# Shaping a nanobody against a Pedobacter VRR-NUC domain protein

The site on this VRR-NUC domain-containing protein, from an unclassified Pedobacter, posed a mixed chemical problem. Its strands, helices and loops placed hydrophobic side chains beside charged and polar groups, so a binder had to cover the former without leaving the latter stripped of water and unpaired. All structures and binding outcomes here were calculated, not measured.

Target: MEFRDQSEVAIQSKAYVNLWNNRPDLRGRVFAINNNSQNSIKGALNKSMGVLPGVADMAFILNNGGILWIEWKTPTGSQSKQQIEWEKTITQLGHTYVIVHSEQEFLLVIDQYNA

Starting nanobody: QVQLVESGGGLVQAGGSLRLSCAASGRTNLNFVYGWFRQAPGKEREIVGAISFLSGTTYYADSVRGRVTISRDYAQNTVYLQMNSLKPEDTAVYYCAAGKYYGGGKYIDPEDYAYWGQGTQVTVSS

The two are predicted to dock like this:
Amino acid sequence: MEFRDQSEVAIQSKAYVNLWNNRPDLRGRVFAINNNSQNSIKGALNKSMGVLPGVADMAFILNNGGILWIEWKTPTGSQSKQQIEWEKTITQLGHTYVIVHSEQEFLLVIDQYNA
Amino acid sequence: QVQLVESGGGLVQAGGSLRLSCAASGRTNLNFVYGWFRQAPGKEREIVGAISFLSGTTYYADSVRGRVTISRDYAQNTVYLQMNSLKPEDTAVYYCAAGKYYGGGKYIDPEDYAYWGQGTQVTVSS
């Protein structure tokens, strides 16, 4: 089963709603990426449409024209093998990837990379 | 790519205190772990402690536990090593190192760090 940890999803959802409500200047610049795939009929369709399970959970469009790739984990969670490999790939290409474990970390990351 | 510059070293009397700084620049990442290492003459480089820049979680070697504190400043992109109750055996070149780690490593091995500063000398006189 390839579903995301539901604690992870809940933390991300609460953080995103908070960001949306408190930072209207960032609306449209921070968004989730569908990276969930399954061995179901829906999973096969997602794969055929280019959904990739190792990709970061969110993107942040930066002031300088770049993109910050953001991965969510619970406080005790770690990356999957697919996530590690994807991170290596994009980092080698010069892109920036960060992992956050809480709403507090997420907001700090947003503030630091928006500067 | 990533440059680390240590400062704050010098001569101090035993029992004294010193704060070292490590300013990071270039393509840094908030997920970096910063390590403080030291190397005394004729000795191998050894970990003093480490900090996860984003979370603030710290690790301290047993030889310095209770005498050092590692902290960071997001705005300055800087890590600090506060050393108290200094002893002559703390005399060494102190290095800042940075690396990106995944999973639950302890960050104690120098080989796990991709970027290194040039070091700052700390001399503790008796």
């Amino acid at each position: 089963m390839e579903f995301r940890d539901q604690s992870e999803v809940a933390i991300q959802s609460k953080a995103y709603v908070n960001l949306w409500n408190n930072r209207p200047d960032l609306r449209g610049r921070v968004f989730a990426i569908n990276n969930n795939s399954q061995n179901s009929i829906k999973g096969a369709l997602n794969k055929s449409m280019g959904v990739l399970p190792g990709v970061a959970d969110m993107a942040f469009i930066l002031n300088n024209g770049g993109i910050l790739w953001i991965e969510w984990k619970t406080p005790t969670g770690s990356q999957s093998k697919q996530q590690i490999e994807w991170e290596k790939t994009i980092t080698q290409l010069g892109h920036t990837y960060v992992i956050v474990h809480s709403e507090q970390e997420f907001l700090l990351v947003i503030d630091q990379y928006n500067a | 790519q990533v440059q680390l510059v240590e400062s704050g070293g010098g001569l101090v009397q035993a029992g004294g205190s010193l704060r070292l700084s490590c300013a990071a620049s270039g393509r840094t990442n908030l997920n970096f772990v910063y390590g403080w290492f030291r190397q005394a003459p004729g000795k191998e480089r050894e970990i003093v402690g480490a900090i996860s820049f984003l979370s603030g979680t710290t690790y301290y070697a047993d030889s310095v536990r209770g005498r050092v504190t590692i902290s960071r400043d997001y705005a300055q992109n800087t890590v600090y090593l506060q050393m108290n109750s200094l002893k002559p055996e703390d005399t060494a070149v102190y290095y800042c190192a940075a690396g990106k780690y995944y999973g639950g490593g302890k960050y104690i091995d120098p080989e796990d760090y991709a970027y290194w500063g040039q070091g700052t000398q700390v001399t503790v006189s008796s």

Residues are numbered sequentially along each chain, not by an antibody scheme. Each step mutated the best design so far, called the reference. The starting nanobody had no reliable predicted binding mode.

## Step 1

Leu30Ile, in CDR1, scored above the start and became the reference. The nanobody now settled with Ile30 against target Val98, Val109, Gln112 and Tyr113, its backbone hydrogen-bonded to Tyr113. This largely hydrophobic patch should suit either isomer, so the contacts did not explain the advantage.

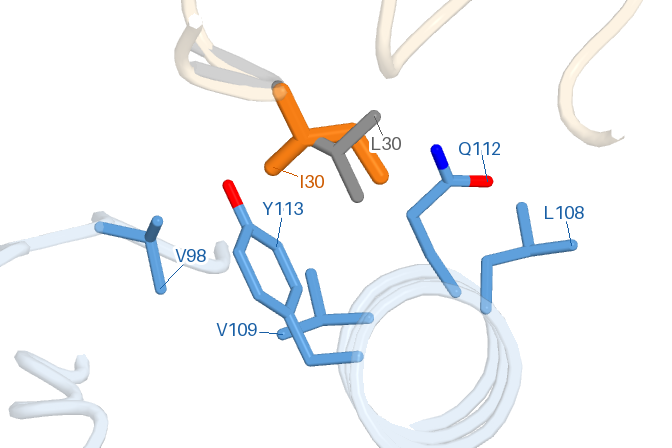
Leu30Ile near target Val98, Val109 and Tyr113, with the old side chain gray, the new one orange and target residues blue. Only one of the repeated predictions is pictured each time, with dashes for its possible hydrogen bonds; the text counts only contacts that most of the models share.

## Step 2

Thr28Asp + Ile30Trp was strongly disfavored by the calculation and was discarded. Binder Thr28 had only grazed target Tyr113, whereas Ile30 had occupied the hydrophobic patch. No credible complex remained, and the effects of added charge and bulk could not be separated.

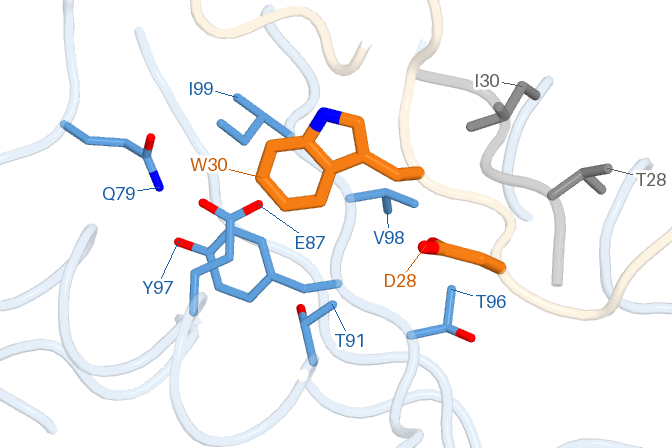
Thr28Asp + Ile30Trp, overlaid on the earlier pose, with target Thr96, Tyr97 and Val98.

## Step 3

Ile30Leu + Ser52Arg + Gly103Ala improved predicted binding, and all three were kept. The pose shifted, with the restored Leu30 against target Val109, Gln112 and Tyr113. Two previously unengaged positions joined in. In CDR2, Arg52 formed a salt bridge with target Glu105 and a hydrogen bond to the Ile99 backbone. In CDR3, Ala103 lay against target Ser78 and Gln79, pairing backbone to backbone with the latter. Binder Asn31 also gained hydrogen bonds to target Glu87 and the Tyr97 backbone, which binder Asn29 released. This broader polar network plausibly underlay the gain.

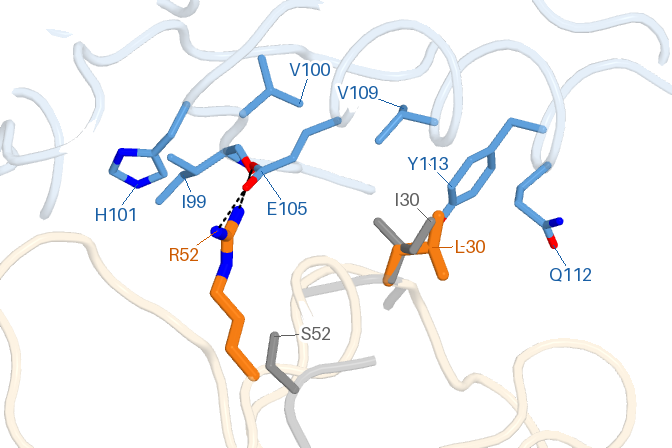
Ile30Leu and Ser52Arg with target Ile99, Glu105, Val109 and Tyr113.

## Step 4

Tyr101His + Gly104Tyr scored far below the reference. The new histidine kept a hydrogen bond to target His101 and contact with Ile99, but no longer packed against target His101. Binder Tyr104 met target Ser78, while binder Asn31 lost its bonds to target Glu87 and Tyr97, suggesting that the disturbance spread beyond CDR3.

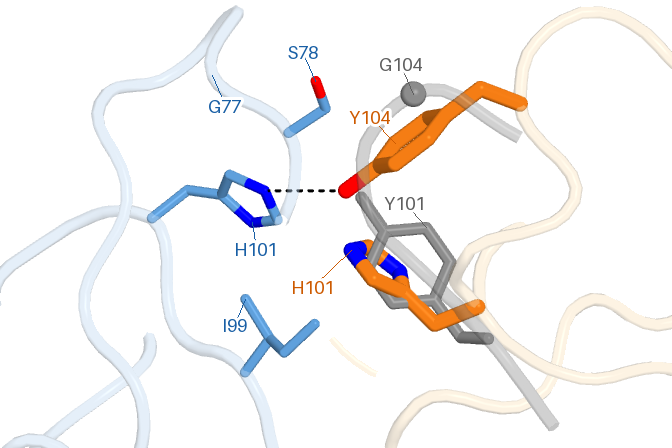
Tyr101His + Gly104Tyr with target Ser78, Ile99 and His101.

## Step 5

Leu54Ala sharply reduced predicted binding. This CDR2 leucine had rested on Glu105, Leu108 and Val109 of a target helix, and without it the nanobody could not be placed reliably. A methyl group was probably too short to cover that surface.

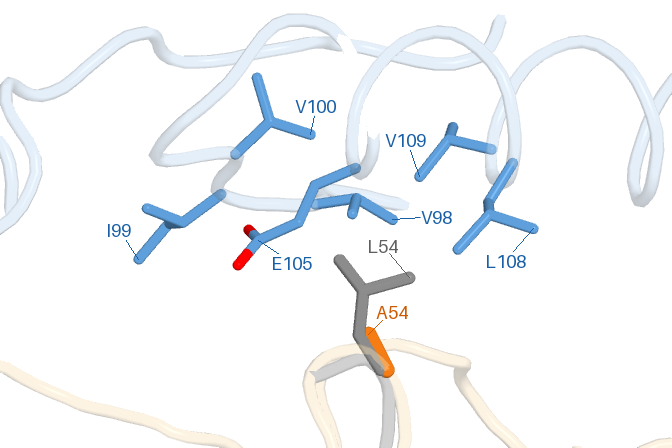
Leu54Ala, overlaid on the earlier pose, with target Glu105, Leu108 and Val109.

## Step 6

Asn31Ser + Ala103Phe was predicted to destabilize the complex. Binder Ser31 retained the bond to the target Ile99 backbone but not those to Glu87 and Tyr97, consistent with a short hydroxyl replacing an amide. Binder Phe103 touched target Ser78 but lost the backbone bonds to Gln79, and binder Arg52 released target Ile99. Either mutation could have been responsible.

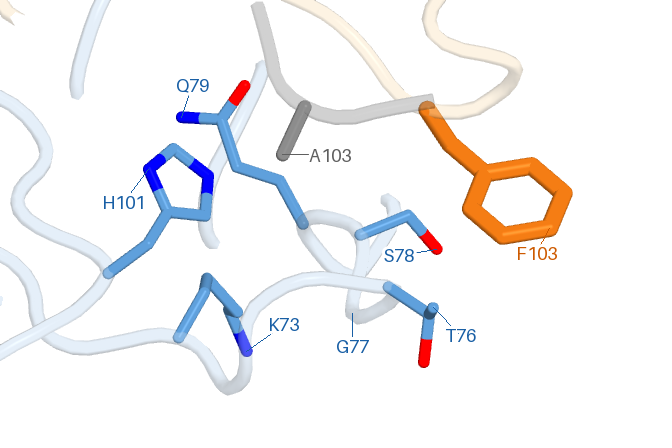
Ala103Phe with target Gly77, Ser78 and Gln79.

## Step 7

Ala103Gly + Gly104Tyr left predicted binding essentially unchanged, and the reference stood. Binder residue 103 traded target Ser78 and Gln79 for a backbone bond to Glu87. The new tyrosine packed against target Glu87 and Lys88 and hydrogen-bonded to Thr91. These gains may have offset the losses, which included bonds from binder Asn31 and Lys100.

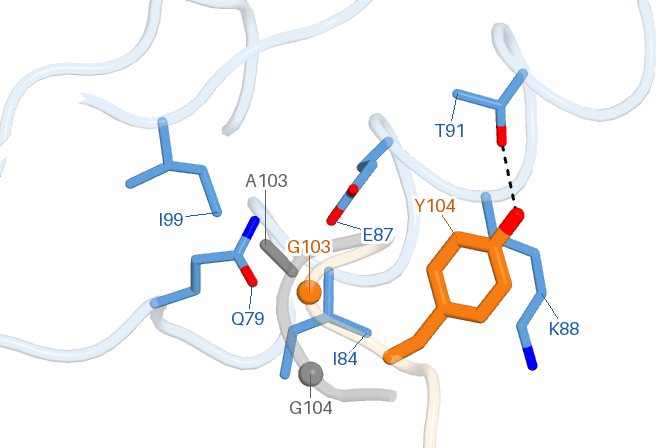
Ala103Gly + Gly104Tyr, with the old binder overlaid on the new pose, near target Glu87, Lys88 and Thr91.

## Step 8

Arg52Asn + Tyr101Asp + Tyr102Ser was disfavored. None of the smaller replacements held a lasting contact, and the pose moved. The salt bridge to target Glu105 disappeared along with aromatic packing on target Ile84, Ile99 and His101, so the cost could not be assigned to one mutation.

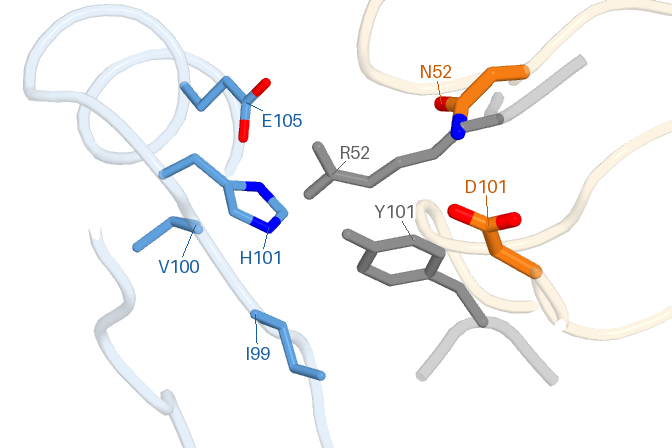
Arg52Asn and Tyr101Asp with target Ile99, His101 and Glu105.

## Step 9

Arg27Asp + Asn31Arg + Arg52Tyr scored far below the reference and gave no dependable binding mode. The original residues had all hydrogen-bonded to target backbone: Arg27 at Gly94, Asn31 at Tyr97 and Ile99, and Arg52 at Ile99. Such bonds demand a reach and direction that the replacements may have lacked.

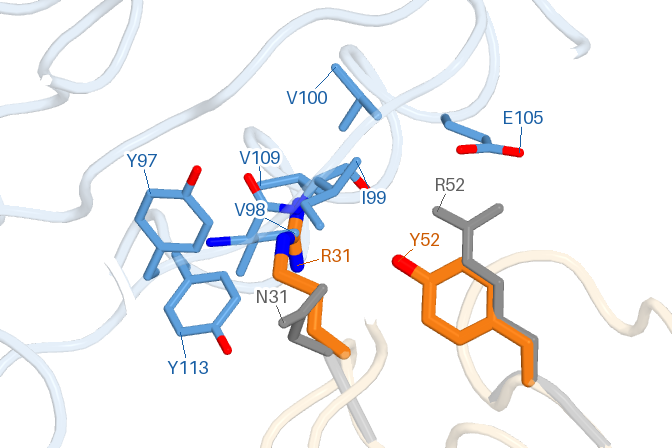
Asn31Arg and Arg52Tyr, overlaid on the earlier pose, with target Tyr97, Ile99 and Glu105.

## Step 10

Ser55Arg was predicted to destabilize the complex severely. Binder Ser55 had only brushed target Glu105, and although arginine might have paired with that carboxylate, no convincing pose emerged. The contacts did not explain this; crowding or repulsion near binder Arg52 was one possibility.

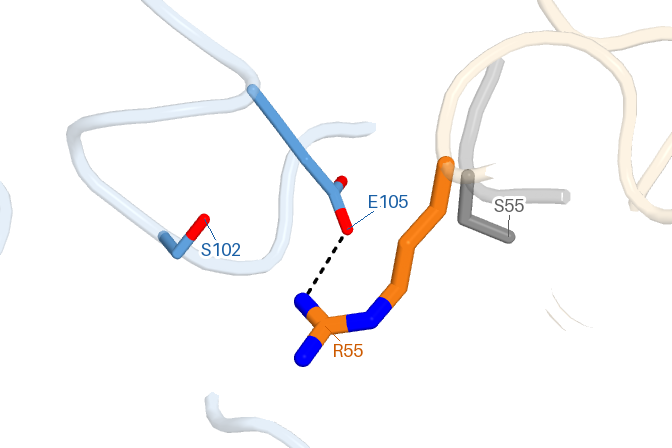
Ser55Arg with target Ser102 and Glu105.

## Step 11

Asn29Ser + Lys100His was favored by the calculation and became the reference. Binder Asn29 had packed against target Thr96, whereas Ser29 only skimmed that area. Binder His100 lay against target Thr91, replacing the lysine's hydrogen bond. A compact ring may have cost less to immobilize than a flexible charged chain, but neither mutation was tested alone.

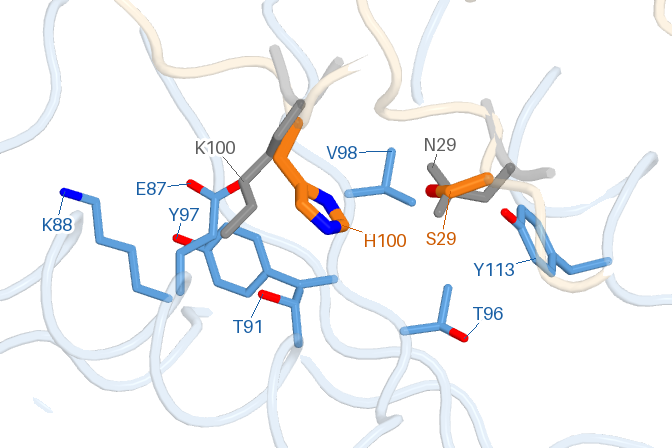
Asn29Ser + Lys100His with target Thr91, Thr96 and Tyr97.

## Step 12

With Gly104Phe, predicted binding was reduced. The glycine had hardly met target Ser78, while the ring reached target Ile84. Neighboring Ala103 gained a bond to target Ser78 but lost its backbone pairing with Gln79, apparently an unfavorable exchange.

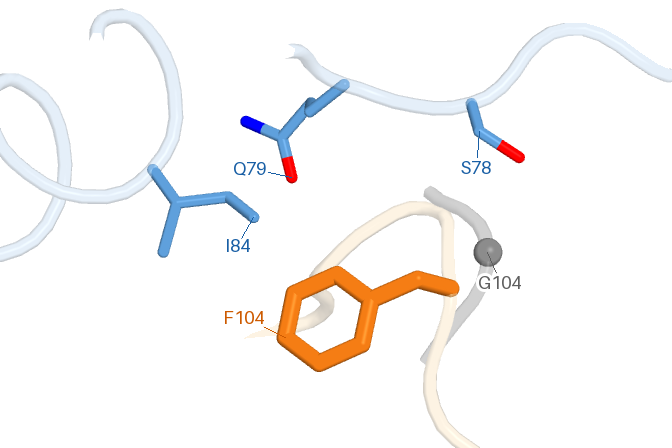
Gly104Phe with target Ser78, Gln79 and Ile84.

## Step 13

Asn31Val was strongly disfavored, leaving no well-defined complex. Binder Asn31 had hydrogen-bonded to target Glu87 and the backbone of Tyr97 and Ile99. Valine is similar in size but has no side-chain donor or acceptor, which suggested that polarity mattered here.

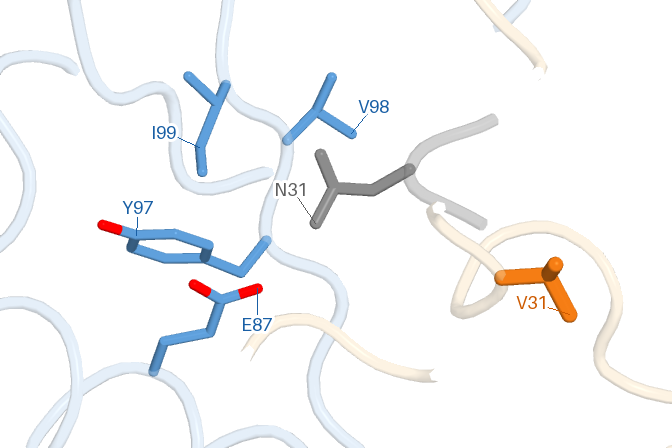
Asn31Val, overlaid on the earlier pose, with target Glu87, Tyr97 and Ile99.

## Step 14

Arg52Tyr + Leu54Phe + His100Tyr greatly reduced predicted binding. No trustworthy pose replaced the old contacts with target Thr91, Ile99 and the Glu105 helix. Tyrosine could not reproduce the salt bridge, and the larger rings may have fitted poorly, though their separate effects were unresolved.

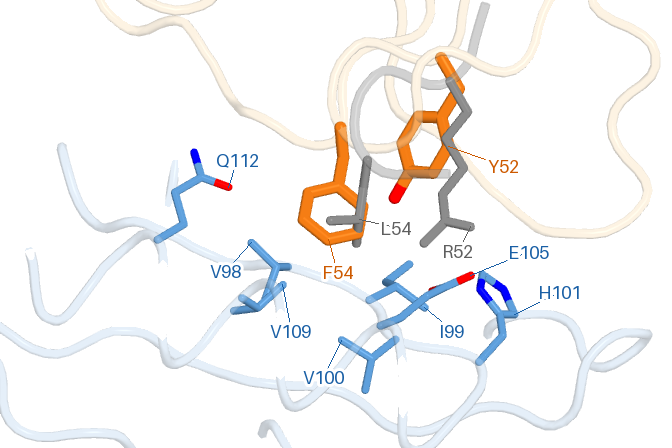
Arg52Tyr and Leu54Phe with target Ile99, Glu105 and Val109.

## Step 15

Leu30Trp + Ser55Gly + Ala103Thr scored about level with the reference and was not adopted. Binder Trp30 kept target Gln112 and Tyr113 while exchanging Val109 for Leu108, which binder Leu54 gave up. Binder Gly55 stayed peripheral. Thr103 made side-chain hydrogen bonds to target Gln79, perhaps compensating for lost backbone pairing. Tryptophan could therefore fit at position 30, at least in this setting.

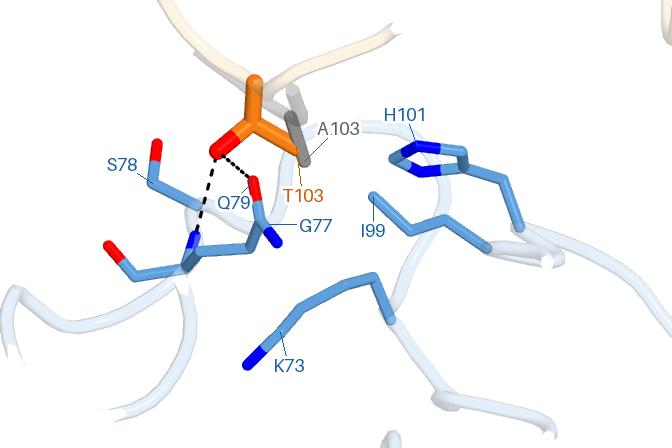
Ala103Thr with target Ser78, Gln79 and Ile99.

## Step 16

Leu30Ile + Arg52Lys + Ala103Leu was heavily disfavored, and the nanobody's placement became uncertain. Isoleucine had been favored in step 1, though in another background. Lysine kept the charge but lacked arginine's forked donor group, which had linked target Glu105 and Ile99, and leucine may have crowded target Ser78 and Gln79. Neither explanation was isolated.

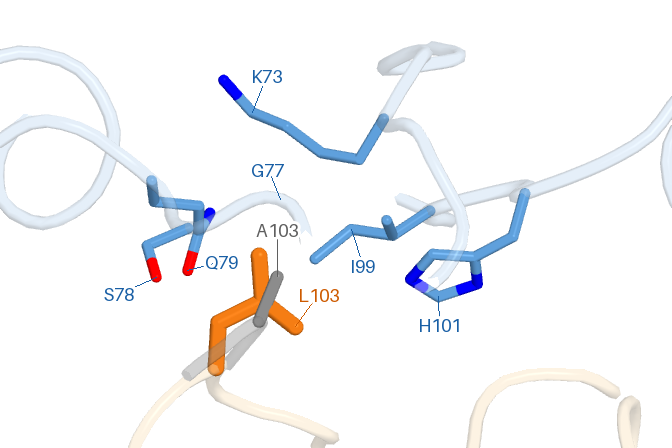
Ala103Leu with target Ser78, Gln79 and Ile99.

## The resulting design

The best design came from step 11 and carried Asn29Ser + Ser52Arg + Lys100His + Gly103Ala. It scored far above the start, with a confidently predicted interface.

Final nanobody: QVQLVESGGGLVQAGGSLRLSCAASGRTSLNFVYGWFRQAPGKEREIVGAIRFLSGTTYYADSVRGRVTISRDYAQNTVYLQMNSLKPEDTAVYYCAAGHYYAGGKYIDPEDYAYWGQGTQVTVSS

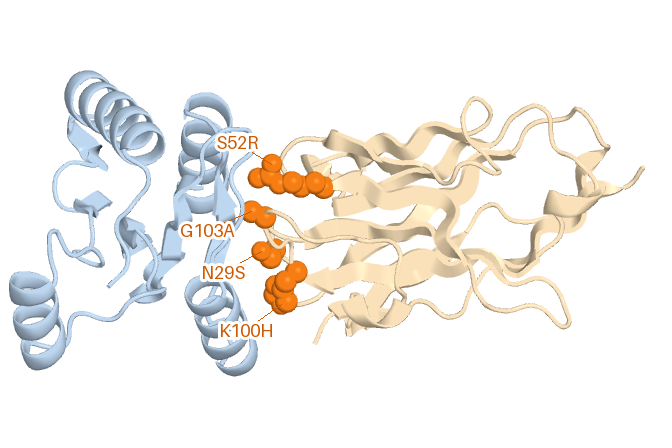
The final complex, with the target pale blue, the binder pale orange and side chains that differ from the start as orange spheres.

## What the predictions favored

The clearest preferences were for an amide at binder position 31, bonding to the target's Tyr97–Ile99 strand and Glu87, and a leucine-sized hydrophobe at 54, covering the target's Glu105 helix. Combined mutations also supported arginine at 52, bridging that strand and helix, and a hydrophobe at 30, against target Tyr113.

In CDR3, the favored design placed rings at 100–102 against target Thr91, Ile99, His101 and Ile84, followed by a small residue at 103 whose backbone could reach target Gln79. Glycine at 104 was never bettered, and an aromatic there broke even only alongside Gly103.

The predictions argued against valine at 31, truncation at 54 and arginine at 55. Less directly, they also argued against replacing Arg52 or putting a bulky hydrophobe at 103.